Editing a nanobody against a CoA-binding domain-containing protein

The target is a CoA-binding domain-containing protein, or one domain of it: MKKGAKVGNLKQKNIAIVGVSHRAEKYGYKIFRDMLSAGYNVKGISVRGGEVLGHTLFKSLKELGIVPDMVITIVPSQVTENIVDECRELGIKEIWMQPGSESAVAIQKAKNHGITVTANACIMIEKGMW

The starting nanobody binder, numbered sequentially along its chain: QVQLVESGGGSVQAGGSLRLSCAASGNIRGVAFFGWFRQAPGKEREGVAALYTKSGSTYYADSVKGRFTVSLDNAKNTVYLQMNSLKPEDTALYYCAAFVLVGGGPSLPLDISFYWGQGTQVTVSA

Backbone model:
């Protein structure tokens, strides 16, 4: 029986967040912090690397050493377009483009690669963290 | 650089309606989305509704779906929350928020500035 397991049970997913910031006032920091606090399995990606809230930030999706179930982008749309290519290469099947991170090009590219796309929605509001 | 002023709160009996207004001013061109939030005594603040400006799509918390409607009047730069069929559990301080996309180069994370109104009280009596 295909019990209606919604594909949106995020707490069971390995999630990579692209665009984590080191500064506490920034969007990417707040999302990372609050998803950690809510018990999500998140790893942070920042081109700077380093550490936030005691968690190592990886410089790229390739450096994670695992294939996440979902990527959240908090980067400009042009960067998101490249992240979509990385998702295809790594076998990542789902991407959530935060408001401002999406473009028609990025969305269509993800769809063409068979990647499930959510855009024009804030995951923090949609999942009740904000 | 964004100012939000809420109005329209008040007391109403269960089953009644209220319309909250949030007048936005300042540098509002970069608003990615508006949100309505509420905080009841002893509870954490929760998101109630959102309006995503690029797509026009909306979000509603399950507790208010079918009863609340968020909308935007672009000519007045005013966000509304129409609240129908009010229940005592809707009693809370209601906040309007604007999430404004600012700066960022190709390799930088997005930056969003959060702007909040002062809140307007809604009290629903049995």
């Amino acid at each position: 029986m295909k019990k209606g397991a919604k594909v949106g049970n995020l707490k069971q997913k390995n999630i990579a967040i692209v665009g984590v910031s080191h500064r506490a006032e920034k969007y990417g920091y707040k999302i990372f912090r609050d998803m950690l606090s809510a018990g999500y399995n998140v790893k942070g990606i920042s081109v700077r690397g380093g550490e936030v809230l005691g968690h190592t930030l990886f410089k790229s999706l390739k450096e994670l050493g695992i294939v996440p179930d979902m990527v959240i982008t908090i980067v400009p749309s042009q960067v998101t377009e490249n992240i979509v290519d990385e998702c295809r290469e790594l076998g990542i099947k789902e991407i959530w483009m935060q408001p401002g991170s999406e473009s028609a090009v990025a969305i269509q590219k993800a769809k063409n690669h068979g990647i499930t796309v959510t855009a024009n929605a804030c995951i923090m509001i949609e999942k009740g963290m904000w | 650089q964004v100012q939000l002023v809420e109005s329209g709160g008040g007391s109403v009996q269960a089953g009644g309606s209220l319309r909250l207004s949030c007048a936005a001013s300042g540098n509002i061109r970069g608003v990615a989305f508006f949100g309505w939030f509420r905080q009841a005594p002893g509870k954490e603040r929760e998101g109630v509704a959102a309006l995503y400006t690029k797509s026009g799509s909306t979000y509603y918390a399950d507790s208010v779906k079918g009863r609340f409607t968020v909308s935007l009047d672009n000519a007045k730069n005013t966000v509304y929350l129409q609240m129908n069929s009010l229940k005592p559990e809707d009693t809370a301080l209601y906040y309007c928020a604007a999430f404004v996309l600012v700066g960022g180069g190709p390799s930088l994370p997005l930056d969003i500035s959060f702007y909040w109104g002062q809140g307007t009280q809604v009290t629903v009596s049995a």

All structures and binding outcomes here are computed predictions, and none has been measured.

Problem. Binder Ala32, in CDR1, only grazes target Pro99. What does A32F do to the starting design?

Solution. Predicted affinity falls sharply. Phe32 rests against Pro99, but binder Phe33 and Phe37 lose contacts, suggesting that the ring crowds the interface. The starting design remains the current lead.

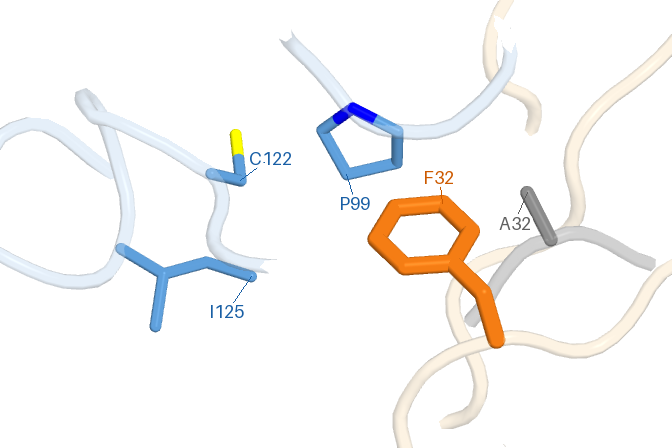
A32F near target Pro99, Cys122 and Ile125, with the old side chain gray, the new one orange and target residues blue. The close-ups each come from a single predicted structure, whose polar contacts are dashed; the text goes by what most predictions agree on, which may be fewer bonds.

Problem. Binder Tyr59, in CDR2, lies against target Ile125 and Glu126 and hydrogen-bonds to the Ile125 backbone. How does Y59R fare?

Solution. This mutant is far less likely to bind, by the model. Arg59 forms a salt bridge with Glu126 but loses Ile125. The charge pair apparently cannot replace the tyrosine's packing and hydrogen bond.

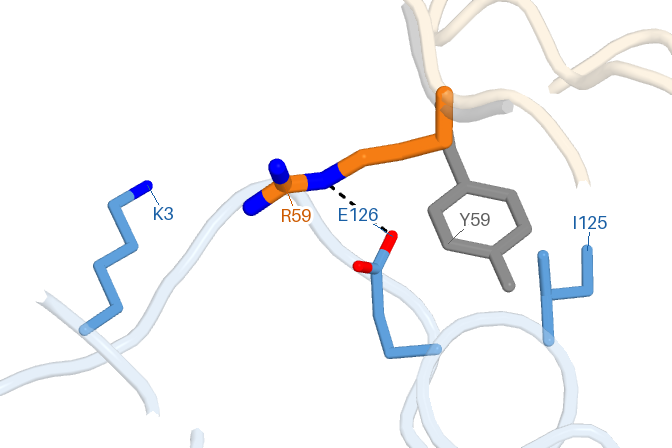
Y59R beside target Ile125 and Glu126.

Problem. Binder Pro109, in CDR3, sits against target Gly19. What follows from P109E?

Solution. The modelled interface improves, and this mutant becomes the current lead. Glu109 touches target Ser21 and hydrogen-bonds to it. The gain probably comes from giving that loop serine a polar partner, which proline's side chain cannot be.

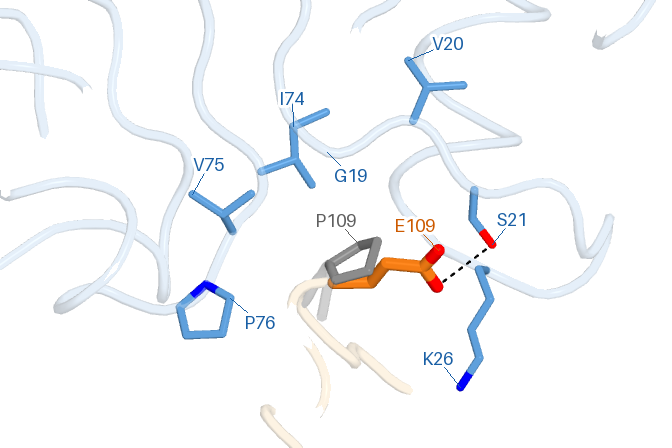
P109E with target Gly19, Val20 and Ser21.

Problem. Binder Lys54, in CDR2, forms a salt bridge with target Glu102. Does K54R change anything?

Solution. Predicted affinity holds about level, and the edit is not kept. Arg54 makes the same bridge, so either positive side chain seems to serve.

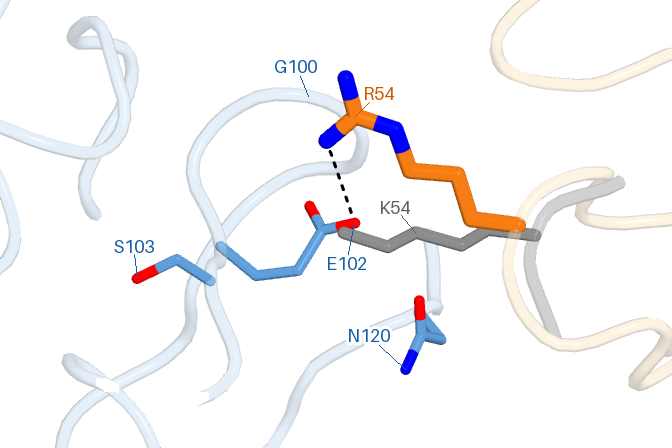
K54R near target Glu102.

Problem. In the current lead, binder Tyr59 contacts target Ile125 and Glu126, hydrogen-bonding to the latter's backbone. What does Y59M do?

Solution. It is predicted to destabilize the complex greatly. Met59 touches Glu126 but loses Ile125 and the hydrogen bond. As with arginine, a flexible chain seems a poor substitute for the broad aromatic ring.

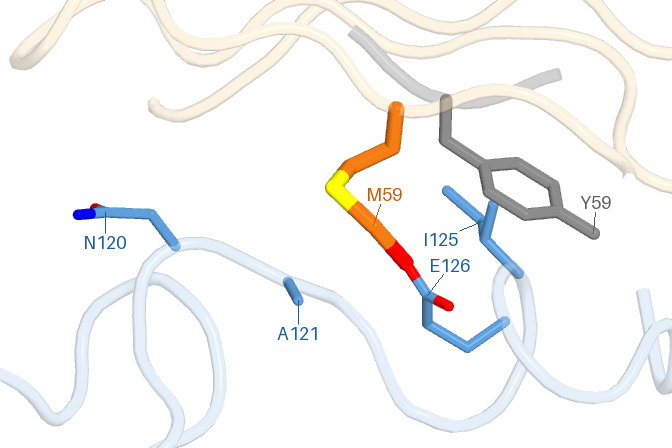
Y59M beside target Ile125 and Glu126.

Problem. Binder Ala50, in CDR2, rests on Ile125 in a target helix. What happens with A50G?

Solution. The modelled interface is about as good as before, and the current lead stands. Gly50 has no lasting target contact, which suggests that the alanine methyl contributes little.

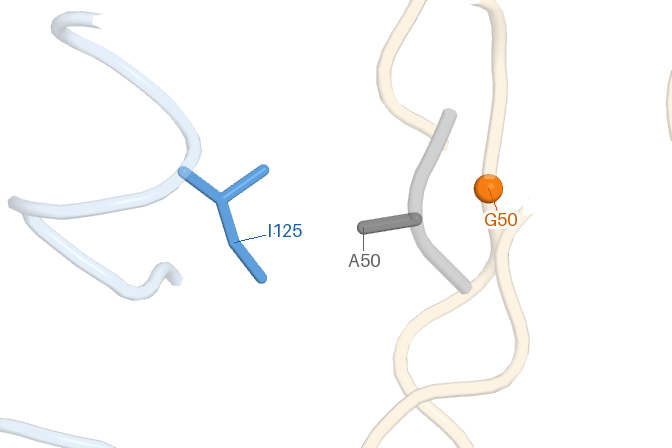
A50G next to target Ile125.

Problem. Binder Ala32 still lies just within reach of target Pro99. How does A32M compare?

Solution. The edit is predicted to weaken binding, although Met32 meets target Pro99 and Gly100. These contacts do not explain the loss, but together with A32F it points to a preference for a small residue.

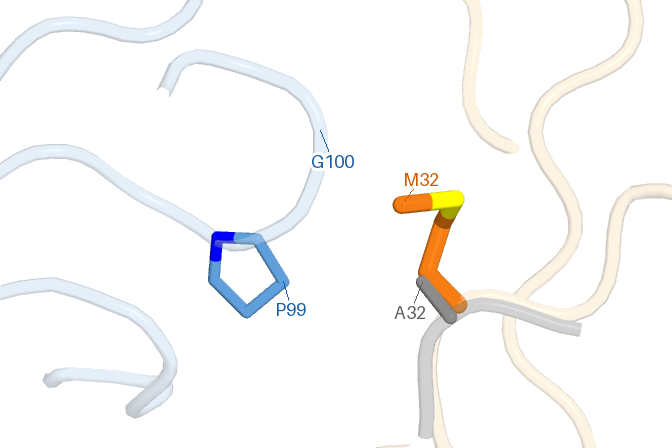
A32M with target Pro99 and Gly100.

Problem. Binder Ile112, in CDR3, leans on Tyr27 in a target helix. What is the effect of I112P?

Solution. The modelled interface deteriorates badly. Pro112 touches target Lys26 and Tyr27, but contacts shift elsewhere, and binder Gly47 loses its backbone hydrogen bond with target Trp130. Proline's constrained backbone may distort the loop.

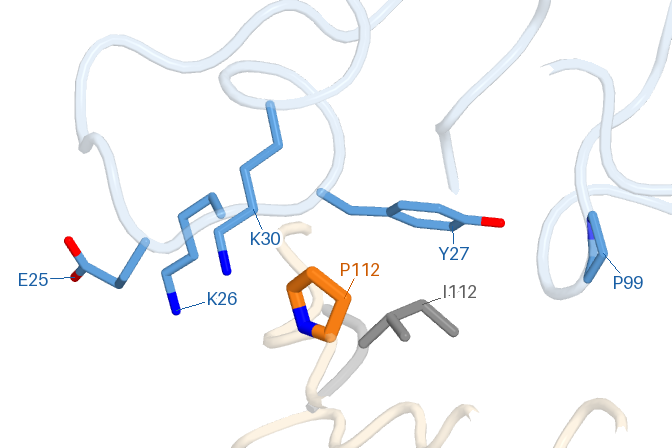
I112P near target Lys26 and Tyr27.

Problem. Binder Lys54 pairs its charge with target Glu102. What comes of K54L?

Solution. Predicted affinity falls. Leu54 touches Glu102 but cannot form a salt bridge, the likely cause of the loss. A new bridge between binder Glu109 and target Arg48 evidently does not compensate.

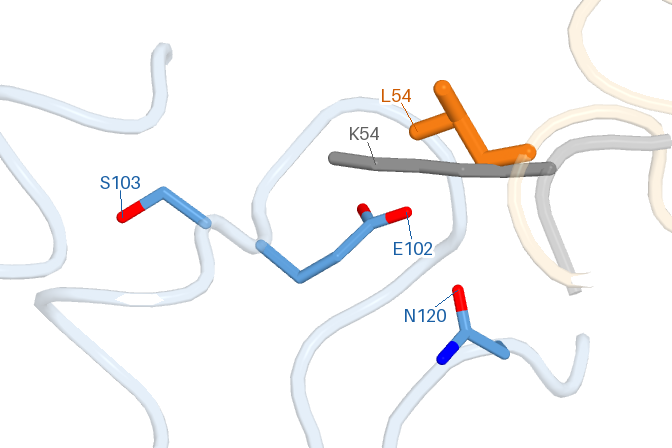
K54L beside target Glu102.

Problem. Binder Tyr52, in CDR2, nestles among target Pro99, Asn120, Ala121 and Cys122, hydrogen-bonding to target Glu126 and the Cys122 backbone. How does Y52F fare?

Solution. By the model, the mutant is much less likely to bind. Phe52 keeps the ring's packing but makes neither hydrogen bond, implying that the hydroxyl is central to this site.

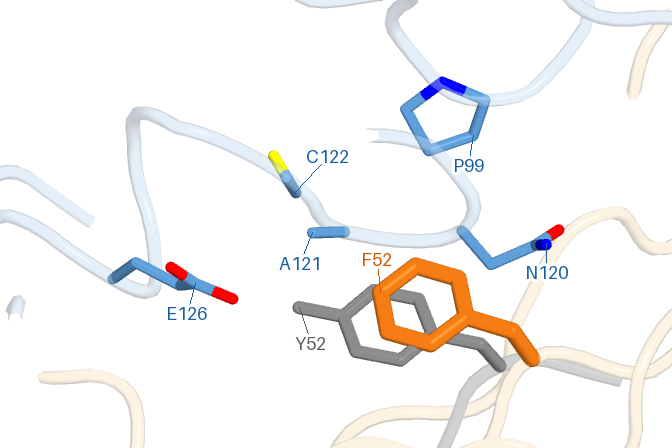
Y52F among target Pro99, Asn120, Ala121, Cys122 and Glu126.

Problem. Binder Tyr52 engages that same patch through both ring and hydroxyl. What about Y52M?

Solution. Predicted affinity drops steeply. Met52 retains only target Pro99 and Asn120, with no hydrogen bonds. Hydrophobic contact alone again appears insufficient.

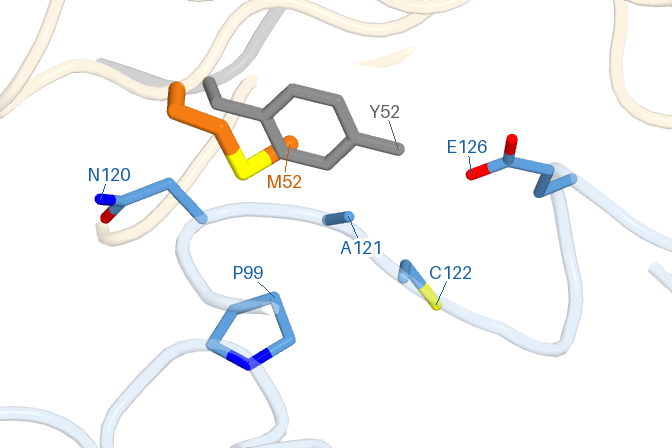
Y52M among target Pro99, Asn120, Cys122 and Glu126.

Problem. Binder Leu108, in CDR3, touches Val47 in a target loop. What does L108V do?

Solution. Predicted binding is essentially unchanged, and the current lead keeps its leucine. Val108 also reaches Val47, so a shorter hydrophobic side chain seems adequate.

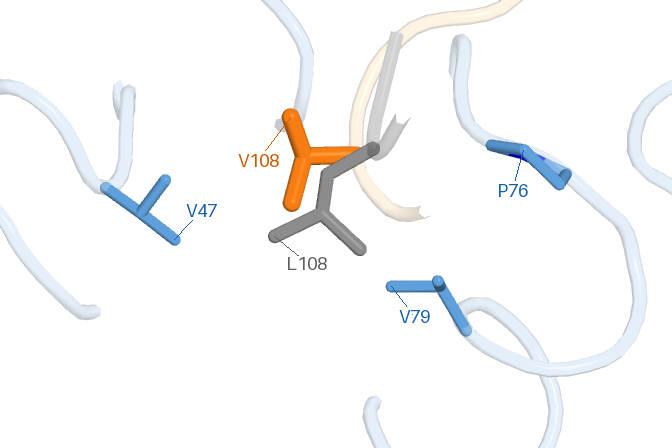
L108V near target Val47, Pro76 and Val79.

Problem. Binder Ile112 lies against the ring of target Tyr27. What follows from I112A?

Solution. Predicted affinity rises, and the current lead now carries P109E/I112A. Ala112 still touches Tyr27, which binder Phe99 now reaches too, while binder Leu101 meets target Gly100. Binder Phe33 and Tyr52 lose target Pro99, and binder Ala50 draws away from target Ile125. A smaller side chain may let CDR3 settle without proline's constraint. The Phe99 contact cannot be the whole reason, since I112P gains it too.

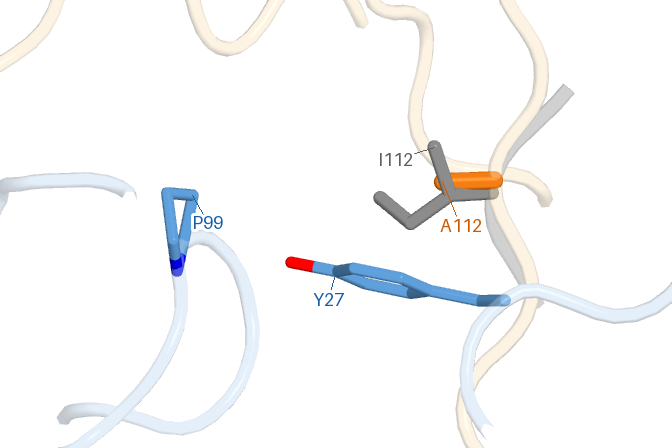
I112A with target Tyr27 and Pro99.

Problem. Binder Leu101, in CDR3, now rests on target Gly100. How does L101R compare?

Solution. It is predicted to weaken binding severely. Arg101 still touches Gly100, and binder Ser55 loses target Asn120. The contacts explain little, though a long, charged side chain may be costly to bury against this loop.

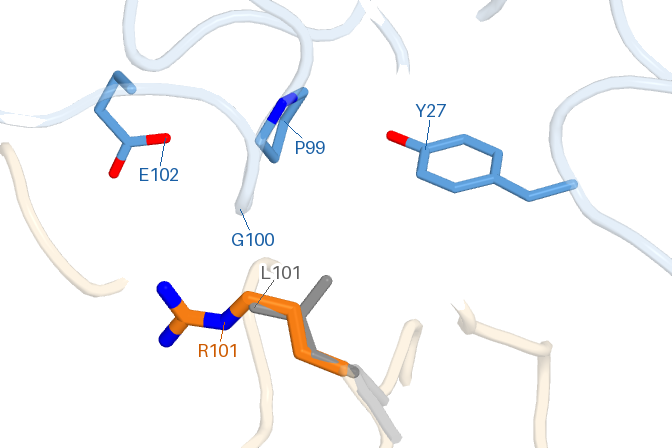
L101R near target Tyr27, Pro99, Gly100 and Glu102.

Problem. Binder Ser107, in CDR3, just brushes target Pro76. What happens with S107T?

Solution. The mutant is about as likely to bind, by the model, and is not carried forward. Thr107 makes equally faint contact, so its extra methyl probably has little to act on.

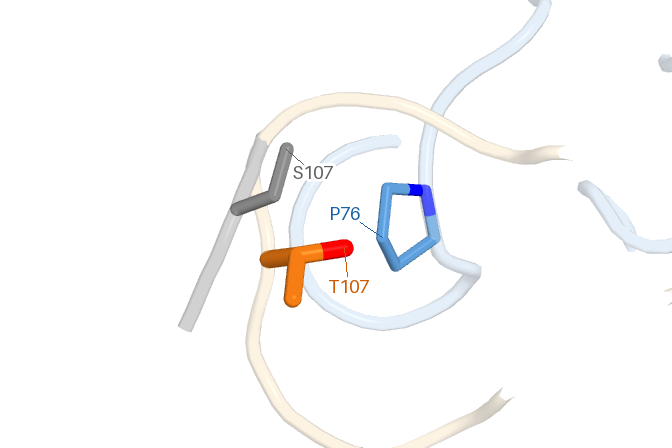
S107T next to target Pro76.

Problem. With I112A in place, binder Tyr52 contacts target Asn120, Ala121 and Cys122 and hydrogen-bonds to target Cys122 and Glu126. What does Y52M do here?

Solution. The modelled interface deteriorates sharply. Met52 touches Asn120 and Ala121 but loses both hydrogen bonds. The need for tyrosine appears to persist despite the change in CDR3.

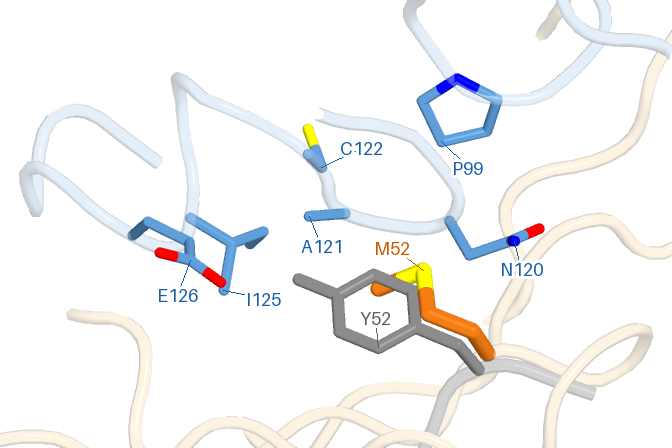
Y52M with target Asn120, Ala121, Cys122 and Glu126.

Problem. Binder Ala50 now makes only glancing contact with target Ile125. What is the effect of A50Y?

Solution. The edit is predicted to destabilize the complex substantially. Tyr50 presses on Ile125 and hydrogen-bonds to the backbone of target Trp130. However, binder Phe37 loses Ile125, and binder Tyr52 and Ser55 lose target Asn120. Since glycine is tolerated here, the ring's bulk probably displaces its neighbours.

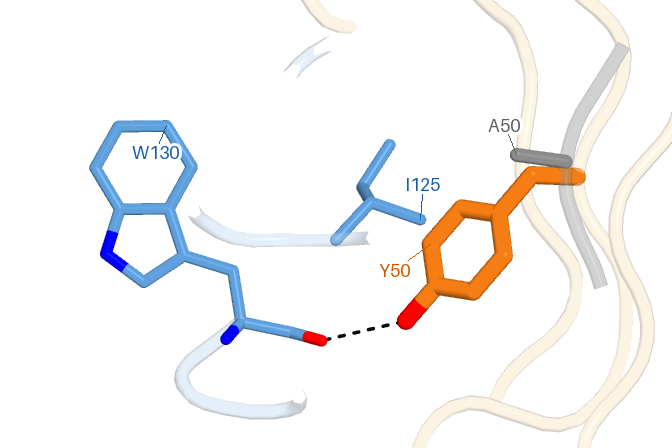
A50Y beside target Ile125 and Trp130.

Problem. Binder Ser55, in CDR2, sits against target Asn120. How does S55T fare?

Solution. Predicted affinity stays about the same, and the edit is not adopted. Thr55 keeps the contact, suggesting that either small hydroxyl-bearing residue fits.

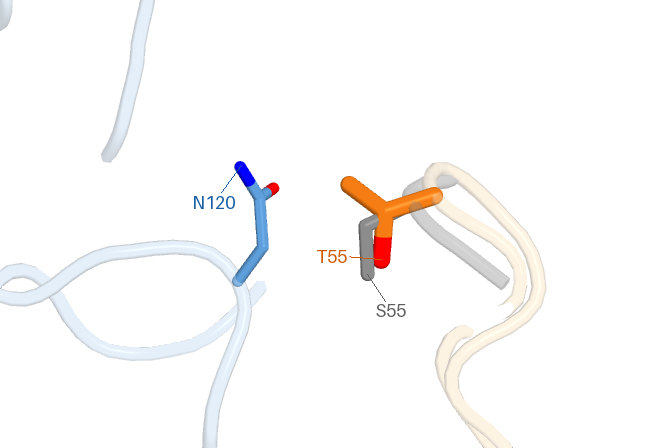
S55T next to target Asn120.

The best design overall is P109E/I112A, which has a confidently modelled interface and higher predicted affinity than the start: QVQLVESGGGSVQAGGSLRLSCAASGNIRGVAFFGWFRQAPGKEREGVAALYTKSGSTYYADSVKGRFTVSLDNAKNTVYLQMNSLKPEDTALYYCAAFVLVGGGPSLELDASFYWGQGTQVTVSA

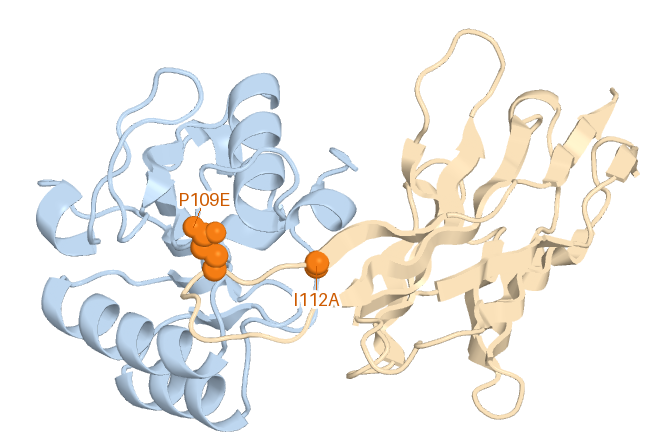
The whole final complex, with the target pale blue, the binder pale orange and the P109E/I112A side chains as orange spheres.

The predictions favor a binder with tyrosines at 52 and 59. Binder Tyr52 supplies a hydroxyl for target Cys122 and Glu126, while binder Tyr59 covers target Ile125 and Glu126. Position 54 does best with lysine or arginine facing target Glu102. Binder Phe33, Phe37, Phe99 and Phe114 add aromatic packing across target Tyr27, Cys122, Ile125 and Trp130, although no edit tests them.

In CDR3, the predictions favor glutamate at 109 to hydrogen-bond with target Ser21, a small alanine at 112 against target Tyr27, and leucine over arginine at 101. Two untested binder residues also hold this loop to the target in the model: Leu110 packs broadly and pairs its backbone with target Ile74, and Asp111 forms a salt bridge with target Lys26. Conservative edits are tolerated at binder positions 55, 107 and 108. The changes to avoid are bulk at 32 or 50, proline at 112, loss of the positive charge at 54 and replacement of either tyrosine, even when the new side chain makes contacts of its own.